Edits to a two-helix minibinder against a gammaproteobacterial acetyltransferase

Target sequence: MHNLKNYLRYLFVFFWNSFFCHFPSYTLRYILLKYVYRANLGRCTIHRGVRFFSPWKLHVGDGTNIQYGCFLDCRGGLIIGDNVDITLGVRILSQYHDIDSPNYETKSAIVSIENYSIIGSYALILPGVQVSEGTVIGAGSVVVSNTKKFSLYAGNPAVLKRSRAPLLSYIPYYKRPFH

Starting binder sequence: SREREKEIVELFYEFAKLMTERLEDLIELVKKNGSDVSPRDLRALEAIRDFFKEARDALKEARDALNS

Folding the sequences together gives this model.
Amino acid sequence: MHNLKNYLRYLFVFFWNSFFCHFPSYTLRYILLKYVYRANLGRCTIHRGVRFFSPWKLHVGDGTNIQYGCFLDCRGGLIIGDNVDITLGVRILSQYHDIDSPNYETKSAIVSIENYSIIGSYALILPGVQVSEGTVIGAGSVVVSNTKKFSLYAGNPAVLKRSRAPLLSYIPYYKRPFH
Amino acid sequence: SREREKEIVELFYEFAKLMTERLEDLIELVKKNGSDVSPRDLRALEAIRDFFKEARDALKEARDALNS
């Protein structure tokens, strides 16, 4: 049986993923996630239906936007930088089972998504991946390895498609009613 | 079993207690800072706190009854 602390963590996450993530207020979701769930949040927007494992291992920088229905597995640690746009339904995984382990060992590997990256809708980011500054991930892509700065990646597995101009100054952060 | 019931009640009591404490700390912070939080959001936060506070109190009574 897991110890009491682990069961408490599971119950906290259950209440977020089932109820609190659906509140129609950005401010209410933000302050609950920051102060009750102890996520390390800068000035960012967390849209409705964003779900987590272990949100106390999450860091999100300033100006970042995380859109509707994303799933962020922070059990291995997840660091999202400034001015990142994580769009609709993106999945980020930081834990997996080692299929070659005789005991089916669980392994964790931190994921980082650096400043000015754009993660296209329904993309999947695998454990241990570093999405380098200014990377654009095409919608529906599966990112299995680190990316080159200021580049477009797409596909499954995602591969380099072209470069991106490095002079960036936009802020993805936004709020819309009932999002 | 009675031992399993005690364990489950203790778990949910501790959860409701901790959630209440964190929500009360947050409500105090919101009221003190004069806040960006709308009156509607504050009412919602207080309603959520009241839910867990009432659950905590009921679970304490259940725990005490199982231990008697």
């Amino acid at each position: 049986m897991h110890n009491l602390k682990n069961y408490l963590r599971y119950l906290f996450v259950f209440f977020w993923n089932s109820f609190f993530c659906h509140f129609p207020s950005y401010t209410l979701r933000y302050i609950l996630l920051k102060y009750v769930y102890r996520a390390n949040l800068g000035r960012c927007t967390i849209h409705r239906g964003v779900r987590f494992f272990s949100p106390w291992k999450l860091h999100v920088g300033d100006g970042t936007n995380i859109q509707y229905g994303c799933f962020l597995d922070c059990r291995g640690g997840l660091i999202i930088g400034d001015n990142v746009d994580i769009t609709l339904g993106v999945r980020i995984l930081s834990q997996y089972h080692d299929i070659d382990s005789p005991n089916y060992e669980t392994k964790s590997a931190i994921v980082s998504i650096e400043n000015y990256s754009i993660i296209g809708s329904y993309a999947l980011i695998l454990p241990g991946v570093q999405v380098s500054e200014g990377t654009v991930i095409g919608a529906g892509s599966v990112v299995v390895s680190n990316t080159k700065k200021f580049s477009l990646y797409a596909g499954n597995p995602a591969v380099l498609k072209r470069s991106r101009a490095p002079l960036l100054s936009y802020i993805p952060y936004y709020k819309r009613p009932f999002h | 079993s009675r031992e399993r019931e005690k364990e489950i009640v203790e778990l949910f009591y501790e959860f409701a207690k901790l959630m209440t404490e964190r929500l009360e700390d947050l409500i105090e912070l919101v009221k003190k800072n004069g806040s960006d939080v709308s009156p509607r959001d504050l009412r919602a936060l207080e309603a959520i706190r009241d839910f867990f506070k009432e659950a905590r109190d009921a679970l304490k009574e259940a725990r005490d009854a199982l231990n008697s």

The site was a largely helical, hydrophobic surface of the acetyltransferase. Binder helix 1 ran from target Tyr7, Leu8, Leu11, Phe12 and Phe15 to target Ile31, Leu32, Tyr35 and Val36, beside Arg38. Helix 2 met target Phe15, Phe20, Phe23, Ser25 and Leu28. All structures and binding effects described here were computed, not measured. Each mutant was made from, and compared with, the best binder so far, termed the template.

1. Leu11Phe + Phe52Trp enlarged two binder side chains: Leu11 had rested against target Tyr7, Leu8 and Leu11, and Phe52 against target Phe15 and Phe20. For predicted binding, the pair was strongly detrimental. The mutant could not be placed reliably on the target. Crowding at either position was a possible cause.

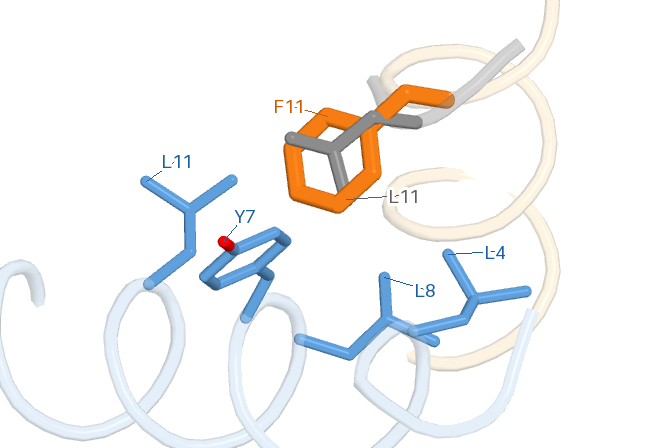
Leu11Phe with target Leu4, Tyr7, Leu8 and Leu11, showing the old side chain in gray, the new one in orange and target residues in blue. Here and below, any dashes link polar atoms that lie close in one sampled model; the description keeps to bonds found in a majority of the models.

2. Phe15Ile + Phe52Val replaced two binder rings, the first in contact with target Leu11, Phe12 and Phe15, the second with target Phe15 and Phe20. Predicted affinity was far lower than the template's. No dependable complex emerged, perhaps because shorter, β-branched side chains cover less surface and suit helices less well.

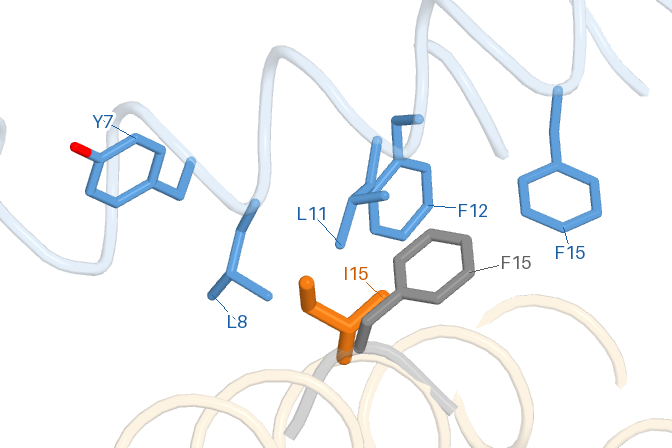
Phe15Ile, overlaid on the template's pose, with target Tyr7, Leu8, Leu11, Phe12 and Phe15.

3. Asp36Gly + Arg40Gln + Lys53Arg altered one loop residue and two in helix 2, none in steady contact with the target. Against the template, modelled binding was stronger, and all three edits were carried forward. Gly36 only grazed target Thr27, and the other two still had no partner, so contacts did not explain the gain. Glycine may have eased the turn between the helices.

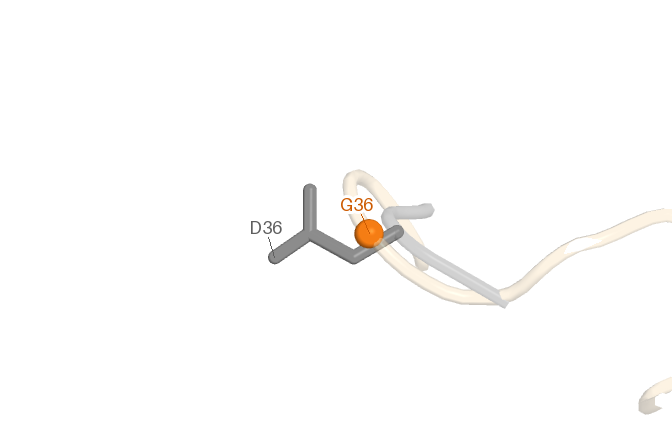
Asp36Gly, with no target residue near enough to be drawn.

4. Glu7Met + Met19Trp + Arg22Met lay in helix 1. Glu7 had brushed target Met1, and Met19 had contacted target Phe12 and Phe20. Arg22 had lain against target Phe12 and Val36, hydrogen-bonding to the latter's backbone. With these edits, predicted association deteriorated sharply. Met7 had no steady partner, Trp19 additionally reached target Leu32, Val36 and Tyr37, and Met22 kept the packing without the hydrogen bond. Binder Glu14 gained target Leu8, but binder Leu11 and Leu26 lost target Leu11 and Leu32, respectively. The missing bond, or displacement by the bulky indole, may have outweighed the added contacts.

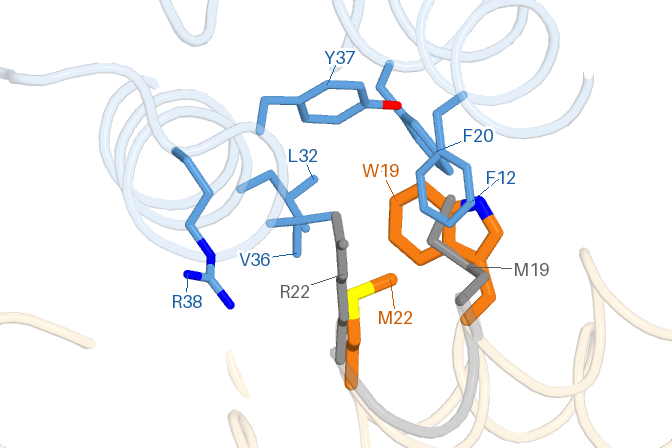
Met19Trp and Arg22Met with target Phe12, Phe20, Leu32, Val36, Tyr37 and Arg38.

5. Glu7Met + Leu45Tyr changed the glutamate near target Met1 and a helix 2 leucine seated on target Leu28. As far as computed binding went, the combination was highly detrimental. No reliable binding mode was found. Tyrosine may have been too large, although Glu7Met could not be ruled out.

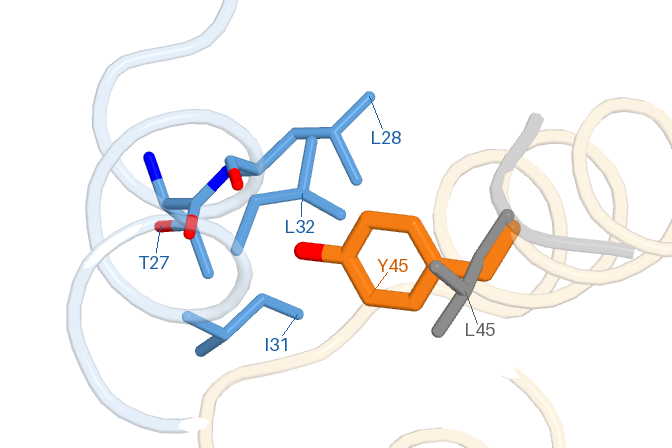
Leu45Tyr, overlaid on the template's pose, with target Thr27, Leu28, Ile31 and Leu32.

6. Phe15Leu + Leu45Trp shrank the side chain facing target Leu11, Phe12 and Phe15 and enlarged the one facing target Leu28. The mutant's expected affinity fell far below the template's. Its position on the target was uncertain, leaving lost aromatic packing and excess bulk as plausible causes.

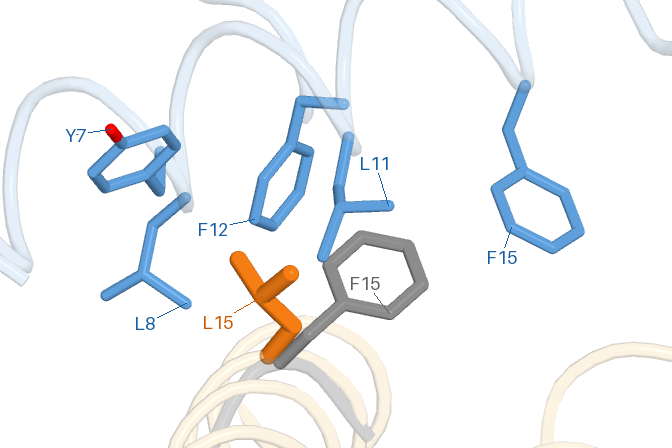
Phe15Leu, overlaid on the template's pose, with target Tyr7, Leu8, Leu11, Phe12 and Phe15.

7. Ser35Leu + Glu61Val replaced polar residues in the loop and helix 2, neither with a persistent target contact. Relative to the template, predicted binding was stronger, and this mutant became the new template. Leu35 settled against target Tyr35 and binder Val37 gained target Ile31, whereas Val61 stayed out of contact. Extension of the hydrophobic interface into the loop was the likely reason, though the edits were not tested separately.

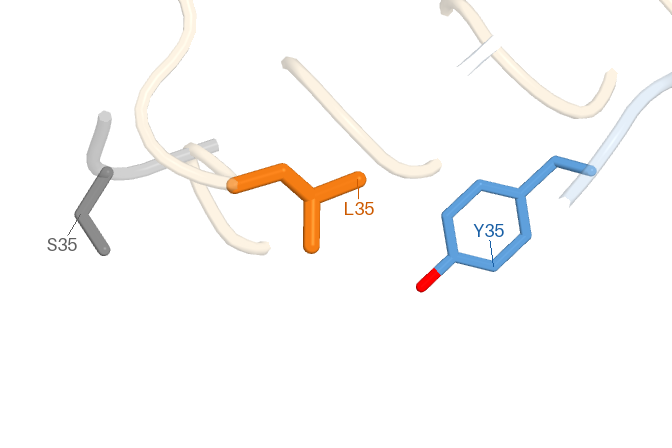
Ser35Leu with target Tyr35, the previous binder overlaid on the new pose.

8. Arg22Tyr + Ala44Arg removed the arginine that engaged target Phe12 and Val36 and lengthened an alanine that skimmed target Leu28. With this pair, modelled association deteriorated. Arg44 leaned on target Leu28, and Tyr22 retained the packing but not the backbone hydrogen bond. That bond may have been worth more than relief from the like charge of target Arg38, or arginine may have fitted poorly at position 44.

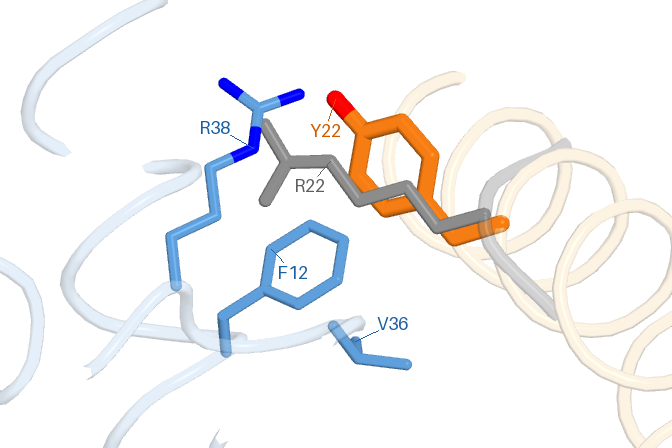
Arg22Tyr with target Phe12, Val36 and Arg38.

9. Glu14Ala + Ala44Glu involved the interface rim, where Glu14 had lightly touched target Leu4 and Leu8, and Ala44 target Leu28. For predicted binding, the exchange was detrimental. Ala14 grazed only target Leu8, and Glu44 remained marginal to target Leu28. These small changes explained little, although a carboxylate beside leucine may have been unfavorable.

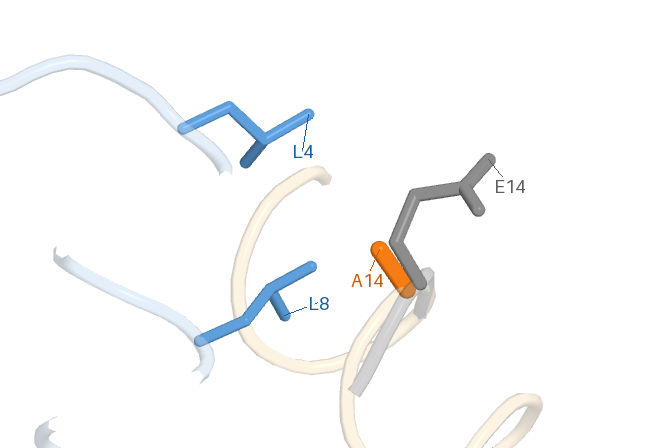
Glu14Ala with target Leu4 and Leu8.

10. Arg22Tyr + Phe52Asp replaced the hydrogen-bond donor to target Val36 and the ring lying on target Phe15 and Phe20. Computed affinity was much lower than the template's. Tyr22 again packed without the bond, Asp52 made no lasting contact, and binder Ile48 lost target Phe20. The drop exceeded that of mutant 8, suggesting that a short, charged side chain suited this aromatic patch poorly.

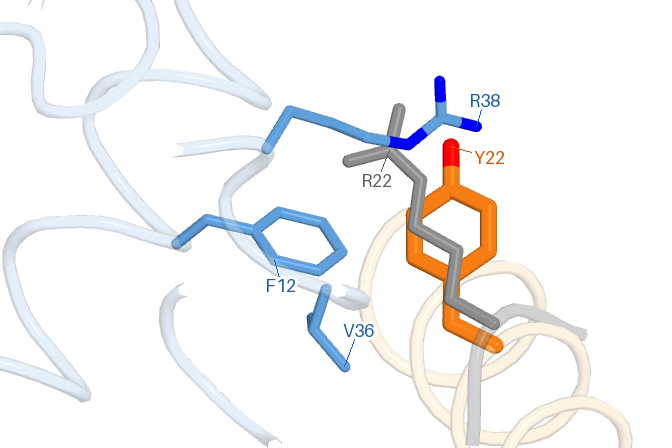
Arg22Tyr with target Phe12, Val36 and Arg38.

11. Leu18Gly + Leu45Phe changed leucines that had contacted target Phe12 and Leu28, respectively. Against the template, predicted binding was far weaker. Gly18 scarcely reached target Phe12, although Phe45 spread across target Leu28, Ile31 and Leu32, and binder Glu14 closed on target Leu8. Glycine probably cost both packing and helix stability, and the larger ring may have added strain.

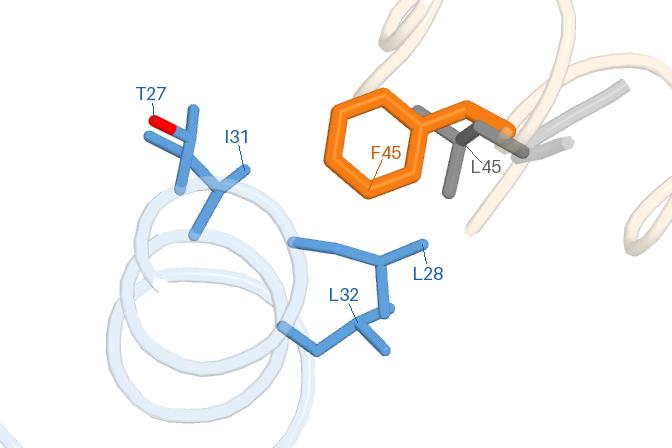
Leu45Phe with target Thr27, Leu28, Ile31 and Leu32.

12. Leu11His + Phe15Leu altered helix 1 neighbors that together had covered target Tyr7, Leu8, Leu11, Phe12 and Phe15. With both edits, association was predicted to deteriorate greatly. His11 met target Leu4 and Tyr7 but lost target Leu8 and Leu11. Leu15 kept the ring's partners, and binder Arg22 pressed against target Arg38. A polar imidazole and a smaller aliphatic group probably matched this nonpolar surface less well.

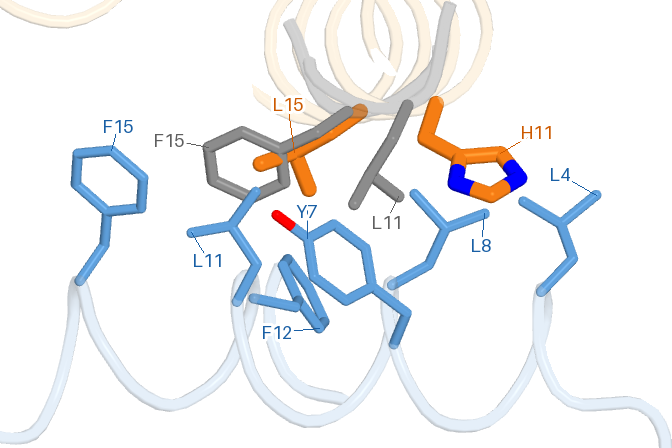
Phe15Leu and Leu11His with target Leu4, Tyr7, Leu8, Leu11, Phe12 and Phe15.

13. Phe15Tyr + Leu23Glu added a hydroxyl to the ring facing target Leu11, Phe12 and Phe15, and a charge where leucine had brushed target Leu32 and Val36. In terms of modelled binding, the pair was severely detrimental. Tyr15 added target Leu8, and Glu23 stayed peripheral. Binder Leu11, Met19 and Arg22 gained target Leu4, Val36 and Arg38, respectively, while binder Val37 lost target Ile31. The cost of removing water from either polar group could account for the result.

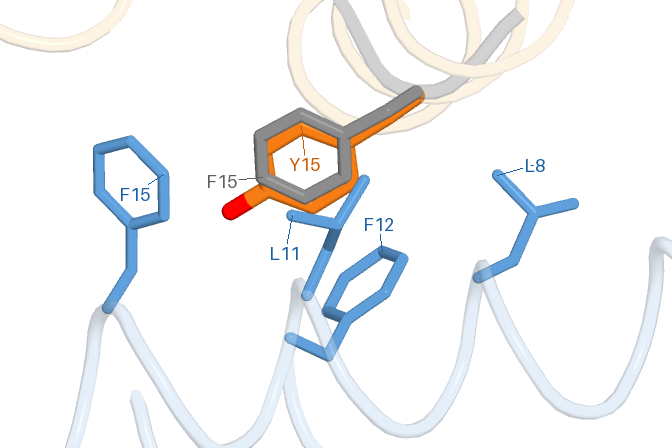
Phe15Tyr with target Leu8, Leu11, Phe12 and Phe15.

14. Glu7Asp + Leu45Ala shortened a glutamate with no steady contact in this template and the leucine on target Leu28. Predicted affinity was about the same as that of the template, which was retained. Ala45 only skimmed target Leu28, while binder Asp7 and Leu11 reached target Met1 and binder Leu23 engaged target Val36. Either Leu45 contributed little or the new contacts compensated.

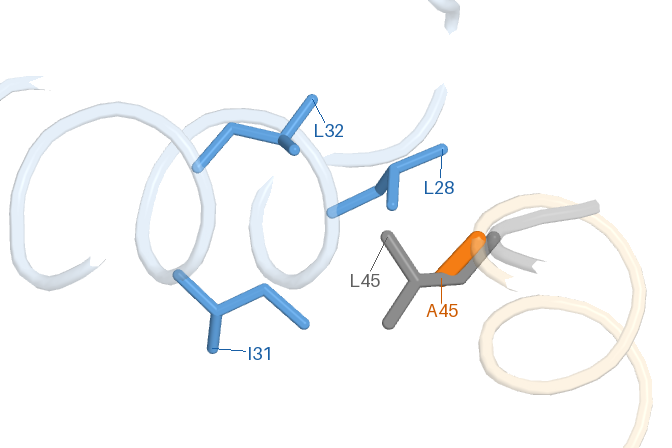
Leu45Ala with target Leu28, Ile31 and Leu32.

15. Phe15Tyr + Asp41Leu + Phe52His changed both binder rings flanking target Phe15 and the aspartate hydrogen-bonded to target Ser25. Relative to the template, computed binding was far weaker. Tyr15 kept its predecessor's partners, Leu41 traded the bond for contact with target Thr27, and His52 held only target Phe20. Binder Met19 shifted from target Phe20 to Val36, and binder Val37 lost target Ile31. More polar rings and the missing bond may each have contributed.

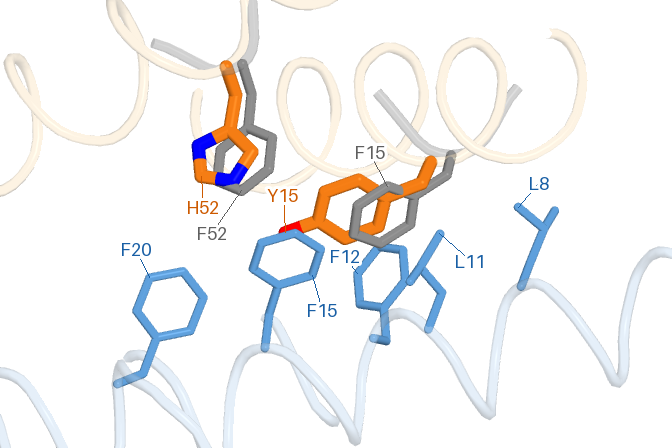
Phe15Tyr and Phe52His with target Leu8, Leu11, Phe12, Phe15 and Phe20.

The best design was mutant 7, carrying Ser35Leu + Asp36Gly + Arg40Gln + Lys53Arg + Glu61Val. Its interface was modelled with confidence, and it was predicted to bind far better than the starting design.

Final binder sequence: SREREKEIVELFYEFAKLMTERLEDLIELVKKNGLGVSPQDLRALEAIRDFFREARDALKVARDALNS

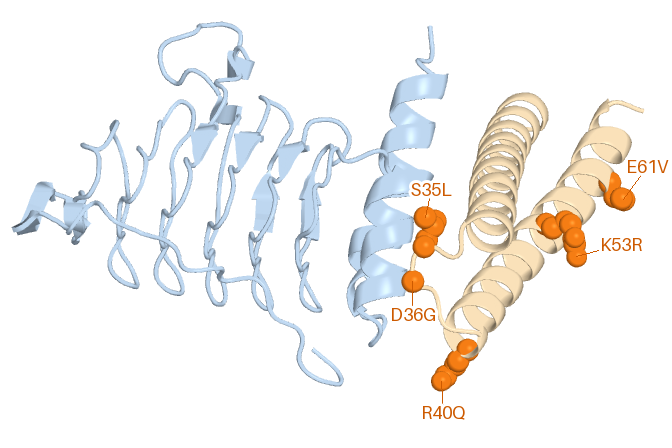
The final complex, with the target pale blue, the binder pale orange and side chains differing from the start as orange spheres.

The predictions favored preserving the hydrophobic center of the interface and extending its edge. On the binder, Leu11, Phe12, Phe15, Leu18, Met19, Ile48 and Phe52 covered the target's leucine- and phenylalanine-rich face, with phenylalanine at 15 and 52 in every favored design. Aliphatic binder residues Leu26, Leu29, Leu35 and Val37 covered the region of target Ile31 and Tyr35, with glycine at loop position 36. Binder Arg22 and Asp41 supplied hydrogen bonds to the target Val36 backbone and target Ser25.

The predictions disfavored polar or smaller side chains at binder positions 15 and 52, histidine or phenylalanine at 11, glycine at 18, tryptophan at 19, loss of Arg22, and charge at 23 or 44. Position 45 tolerated alanine, whereas every mutant with an aromatic ring there fared far worse. Because edits always came in combination, these preferences remained inferences, and additional contacts alone did not ensure stronger predicted binding.